Mutating a minibinder against a Spirosoma CHAP domain protein

The target is a CHAP domain-containing protein from Spirosoma.

Target sequence: MAVGKVVATWAAGKVGHRVGDGQCWTFAENALKNANAKTSNDIMGADGVNSDADYVWGTPVSLANLMPGDIVQFNYYTVHVDAADGSSWEETRGEPRHTAIVASVGANGKVVVYEQNATPGGAVKKTTLYFTNTDSITVGGNWWFYRPIPK

Starting minibinder: MKKDDNSNRITITVAANGKKIDIDFDPNEEYDEDEDYEKDYEETRSILKELYEAAKKVSEELAEALENAIELLDSFYEDIVRKKEEELNQ

Co-folded model of the target and the binder:
């Protein structure tokens, strides 16, 4: 079974449950350990993981090549939605850092993720996010996509 | 620990029907025993539900955002209830 499918399947099975200490890093680190993939600790070393740097989870991938089981790292990510009636929505991730696991990839930059610590210490949930501007959607801040690396 | 190791602060702003709602899930904010979390939760949730039902008619993206907000609010409140239960059982 491909590493990404193992990661995504494991993460889906955690919906509604808290993984370890409830931190987003812990959720992704354990997903990679379960898949026998290189973890952030394997890639960055202990000093890197313990620094203020955003985590590295594997090989960088583009939105166009994004697949279930890939990992998103966020830094001051924002998504803003404007509706035709003048209503608006804005939501943030990663103030300063957040990590999520890709569940599915839709059209026009729509990505469903699994995440924990979306609220402090909250259980794993699915969330729809966006990574491309459209007529109604504006995204900002920084994010990076990674493909897990098999050990 | 207050270093931002994996800390994630989520803010949500909704502006609709002349109303503005701001929600801040700040991991560094201390629990305040004087705050009526159940009342705040119920009031905020009721407003979000009304906005969600209206949004379903005009914007799939806004409706999804509001649904996600309700799920986050529910998760946050559930965590507060759990922490209160843990304190009482000490």

All structures and binding outcomes here are computer predictions, not measurements.

Step 1 mutates the binder's Asn8 to Asp and Ala16 to Ile, and predicted affinity decreases. Both sit on the first strand, where Asn8 hydrogen-bonds to the target's His98 and the backbone of Gly94 and Asn117, while Ala16 only grazes Ser87. The variant has no reliable placement on the target. Asp adds a charge and cannot donate hydrogen bonds, which may matter, but Ile16 could also be responsible.

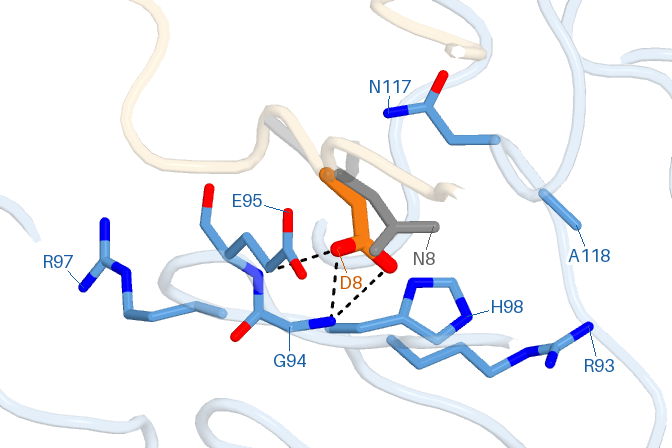
Asn8 to Asp near target Gly94, His98 and Asn117, with the old side chain gray, the new one orange and target residues blue. These views use one predicted model apiece and draw its polar contacts as dashes; a bond that most other predictions lack is treated as absent in the text.

Step 2, Lys3 to Ala with Ala16 to Phe, ranks lower than the starting sequence, still the working design. Ala cannot keep the loop's salt bridge to target Asp52, and Phe adds bulk near Ser87. The binding position becomes uncertain, leaving the cause open.

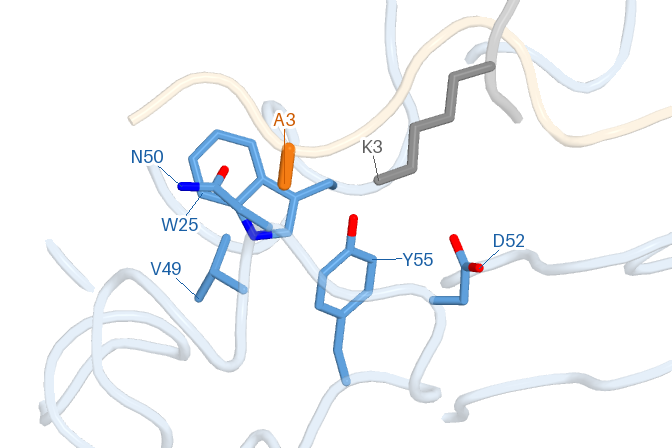
Lys3 to Ala, overlaid on the earlier pose near target Asp52 and Tyr55.

Step 3 changes Lys3 to Arg and Glu60 to Asp, and predicted affinity is about the same. Arg3 rests on target Trp25 instead of pairing with Asp52, so that salt bridge seems replaceable. Position 60, on the second helix, makes no lasting contact either way. Neither mutation is kept.

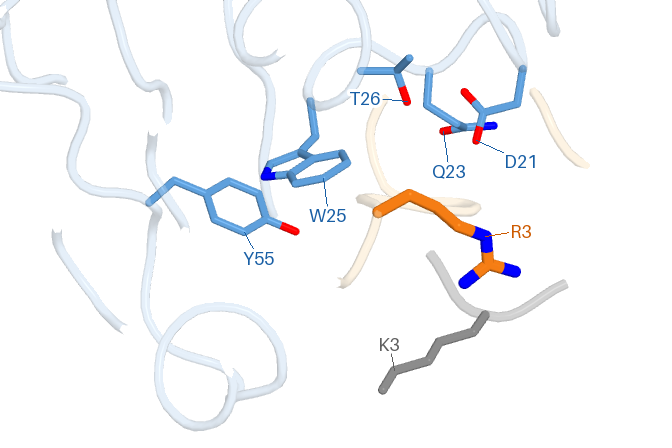
Lys3 to Arg beside target Trp25, overlaid on the new pose.

Step 4 mutates Asn8 to Trp and Phe25 to Trp, giving a poorer predicted binder. Asn8 lies against target His98, and Phe25, on the second strand, against Thr119. The larger rings may crowd these sites, though the modelled complex is too uncertain to tell.

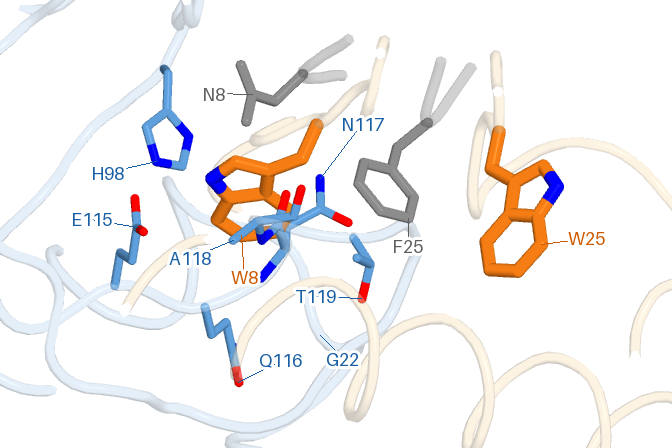
Asn8 to Trp and Phe25 to Trp, overlaid on the earlier pose near target His98, Asn117 and Thr119.

In step 5, Ile10 to Val and Leu66 to Phe leave the ranking roughly unchanged. The binder shifts, and strand position 10 trades the target's Glu91, Arg93 and Ala118 for Trp89. Phe66, on the second helix, reaches Val81 and Ala83, where Leu had no steady partner, but Asn8 loses its backbone hydrogen bonds to the target. Gains and losses may cancel, and the working design stays.

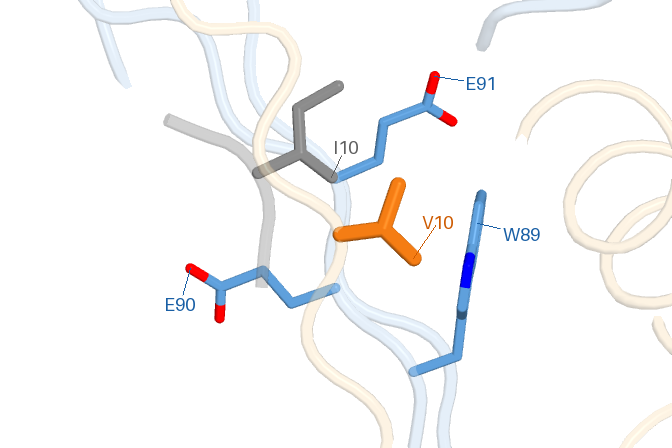
Ile10 to Val near target Trp89 and Glu91, overlaid on the new pose.

With Val14 to Tyr and Phe76 to Val, step 6 ranks lower. Strand residue Val14 sits on target Trp89, and helix residue Phe76 on Thr119. No dependable complex emerges. Tyr may be too large for the first site, or Val too short for the second.

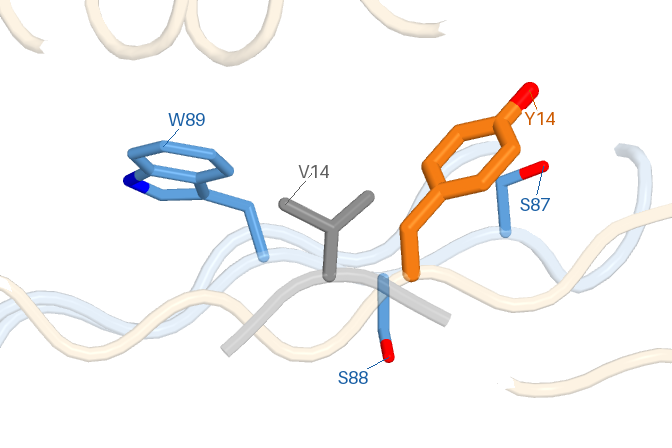
Val14 to Tyr, overlaid on the earlier pose beside target Ser87 and Trp89.

Step 7 changes Asn6 to Val and Thr11 to Gly, and predicted affinity is lower. Loop residue Asn6 hydrogen-bonds to target Tyr55, while Thr11 binds Thr92 through both backbone and side chain. The variant cannot be placed with confidence. Gly has no hydroxyl and favors strands poorly, so it may loosen the pairing between the two proteins.

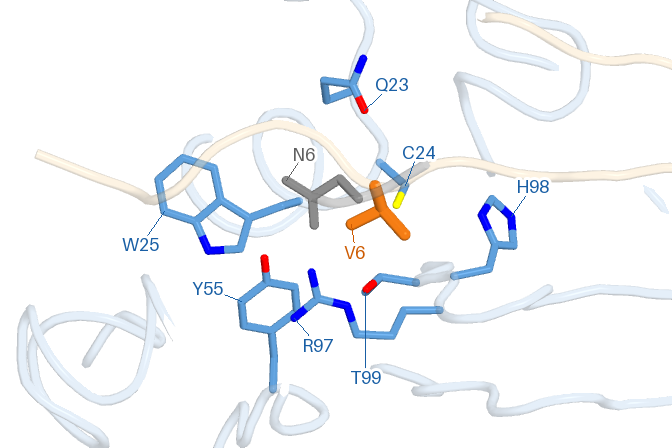
Asn6 to Val, overlaid on the earlier pose near target Tyr55 and Arg97.

Step 8, Asn6 to Asp with Glu61 to Pro, ranks about level with the working design. Asp6 leaves target Tyr55 and takes over Asp5's salt bridge to Arg97, which looks like an exchange with no net gain. Pro61, on the second helix, touches target Val81 and Ile137, which Glu only brushed. Both mutations are dropped.

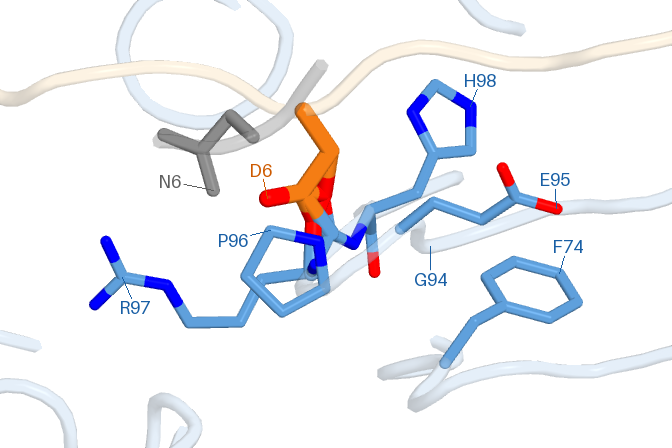
Asn6 to Asp near target Arg97, overlaid on the new pose.

Step 9 mutates Ala55 to Met and Glu64 to Asp, and predicted affinity increases. Met55, on the first helix, just reaches target Asp85 and Ser87. The shorter Asp64, on the second, keeps the salt bridge to Lys110 but loses a hydrogen bond to Tyr130. Nearby, binder Glu61 settles against Val81 and Leu62 against Ser87. Closer helix packing may explain the gain, though neither mutation can be credited alone. Both enter the working design.

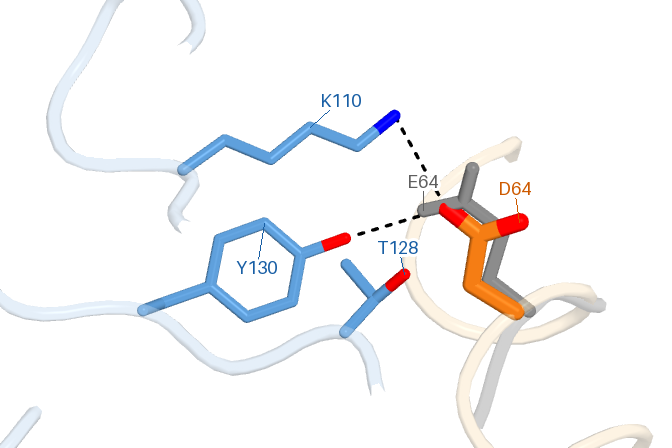
Glu64 to Asp beside target Lys110 and Tyr130.

Step 10 makes Thr11 to Phe and Leu72 to Val, and the result is a poorer predicted binder with no trustworthy pose. Phe, like Gly earlier, lacks the hydroxyl that bonds to target Thr92. Val is shorter than Leu and less suited to a helix, so it may also weaken the contact with Thr119 and Lys125.

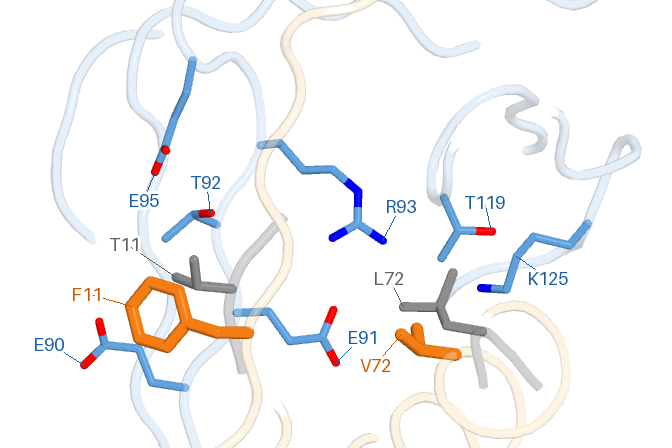
Thr11 to Phe and Leu72 to Val near target Thr92, Thr119 and Lys125.

After Ala15 to Ser and Leu62 to Ile in step 11, predicted affinity is much higher. Ser15 keeps the same backbone hydrogen bond to target Ser88. On the second helix, Ile62 adds Val81 and Ser88 to Leu's partners, Ser87 and Trp89, and binder Met55 now packs against Ser87. Ile branches closer to the backbone and may fit this largely nonpolar patch better, although Ser15 could contribute. Both mutations are carried forward.

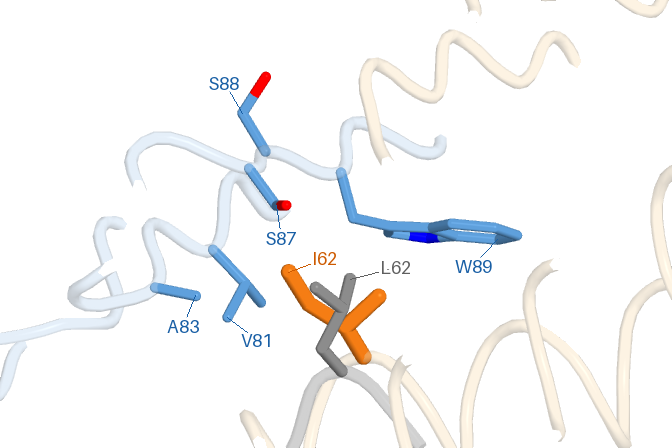
Leu62 to Ile among target Val81, Ser87, Ser88 and Trp89.

Step 12, Val14 to Thr with Leu66 to Ala, ranks far lower. In the working design, both original residues lean on target Trp89. Thr14 now only skims Ser87, and Ala66 has no stable contact. Making one side chain polar and shortening the other probably strips nonpolar cover from the Trp ring.

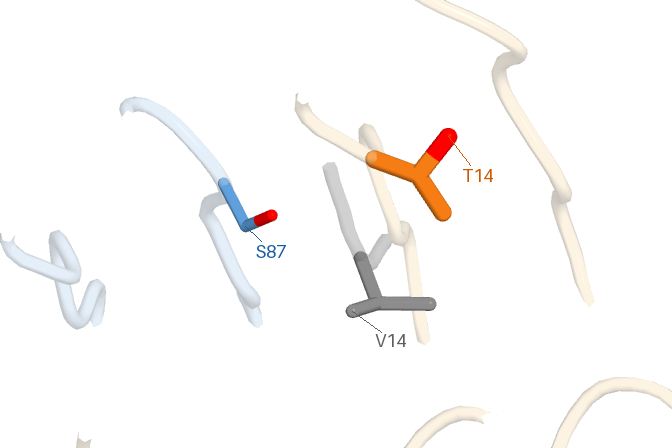
Val14 to Thr near target Ser87, overlaid on the new pose.

Step 13 changes Ile10 to Arg and Phe25 to Tyr, and predicted affinity decreases sharply. Arg10 gains a salt bridge to target Glu91 and hydrogen bonds to the backbone of Thr92 and Ala118, but puts its positive charge next to Arg93. Tyr25 contacts Pro120 instead of Thr119. Repulsion and the cost of shedding water from a charged group may outweigh the new bonds.

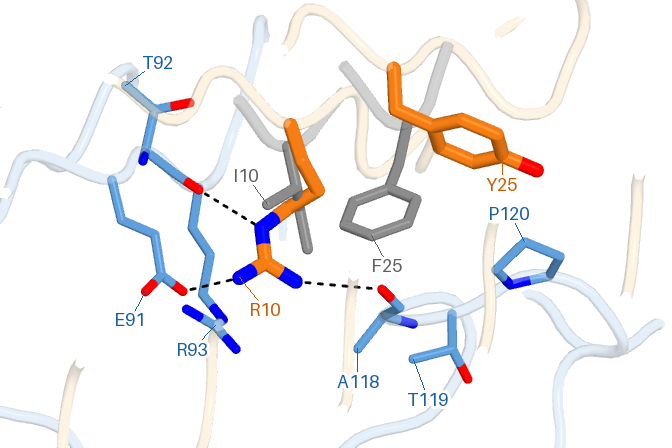
Ile10 to Arg and Phe25 to Tyr near target Glu91, Arg93, Thr119 and Pro120.

Step 14, Asn8 to Val with Asp79 to Asn, yields a poorer predicted binder. Val8 gives up Asn's hydrogen bonds and its contact with target His98, moving onto Glu91, Arg93 and Ala118, while binder Ile10 loses Arg93. The strand seems to sit differently, and a new hydrogen bond from helix residue Asn79 to the target's Pro120 backbone apparently does not compensate.

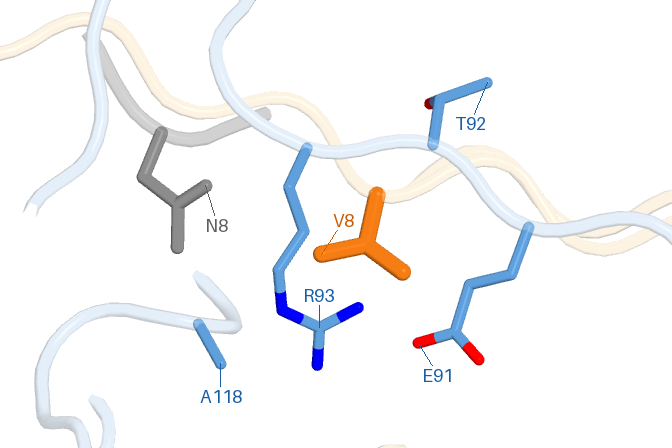
Asn8 to Val near target Glu91, Arg93 and Ala118, overlaid on the new pose.

Step 15 mutates Glu61 to Val and Ala65 to Trp on the second helix, and predicted affinity is much lower. Val61 adds target Val81 to its contact with Tyr130. Where Ala65 touched only Trp89, Trp also reaches Val79, Val81, Tyr130 and the Thr128 backbone. Yet binder Phe25 loses Thr119 and Glu71 loses Lys125, so the large ring may wedge the helix away from its seat.

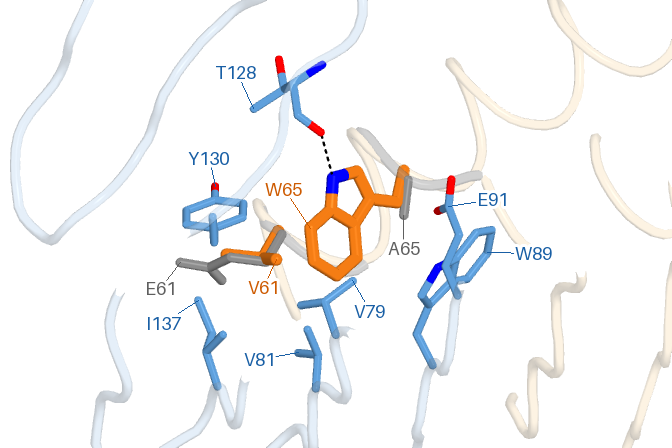
Glu61 to Val and Ala65 to Trp among target Val81, Trp89 and Tyr130.

Step 16 changes Ser7 to Ala and Asn8 to Leu, and the variant ranks higher. Loop position 7 loses its contact with target Pro96. Leu8 lacks Asn's hydrogen bonds but packs against Arg93 and His98, and binder Arg9 gains a backbone hydrogen bond to Gly94, extending the strand pairing. Leu may fit where Asp is too polar, Val too short and Trp too large, though each came with a different second mutation. Both changes are kept.

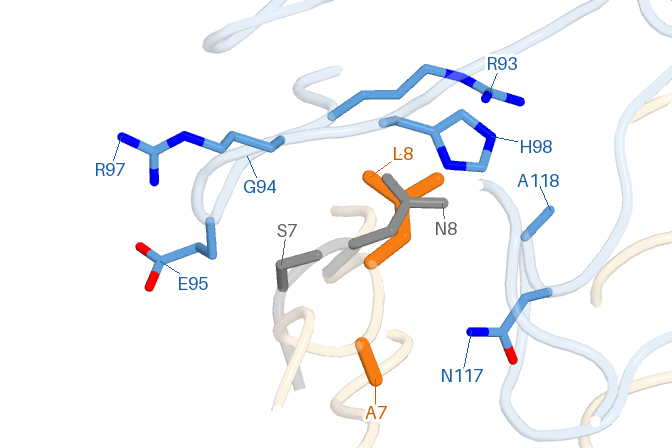
Ser7 to Ala and Asn8 to Leu near target Arg93, Gly94 and His98.

This last working design is the best overall. It carries Ala7, Leu8, Ser15, Met55, Ile62 and Asp64, ranks far higher than the start and has a confidently predicted interface.

Final minibinder: MKKDDNALRITITVSANGKKIDIDFDPNEEYDEDEDYEKDYEETRSILKELYEAMKKVSEEIADALENAIELLDSFYEDIVRKKEEELNQ

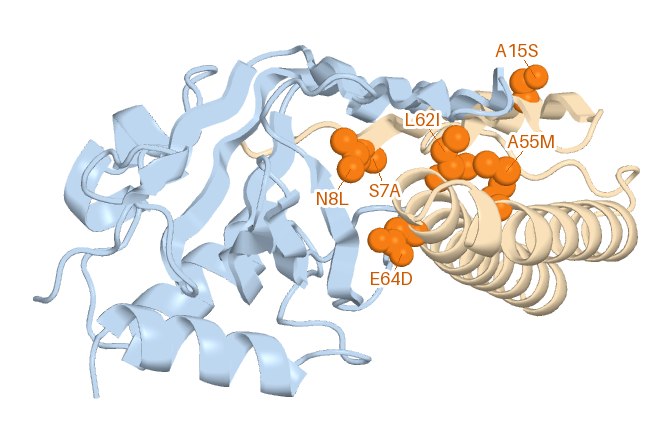
The final complex, with the target pale blue, the binder pale orange and mutated side chains as orange spheres.

The predictions favor a binder strand that pairs through positions 9, 11, 13 and 15 with the target's Gly94, Thr92, Glu90 and Ser88, with Thr11 adding a side-chain hydrogen bond. Between these, they favor moderate nonpolar side chains: Leu8 against target Arg93 and His98, Ile10 against Arg93 and Ala118, and Ile12 and Val14 on Trp89.

From the second helix, the favored pattern surrounds target Trp89 with Ile62, Leu66 and small residues at 65 and 69. An acidic residue at 64 meets target Lys110, and Leu72 and Phe76 cover Thr119. The binder's N-terminal salt bridges appear more exchangeable. With the caution that mutations came in pairs, the predictions argue against bulky aromatics at binder positions 8, 14 and 65, a positive charge beside target Arg93, replacing Thr11 with Gly or Phe, and thinning the nonpolar cover on Trp89.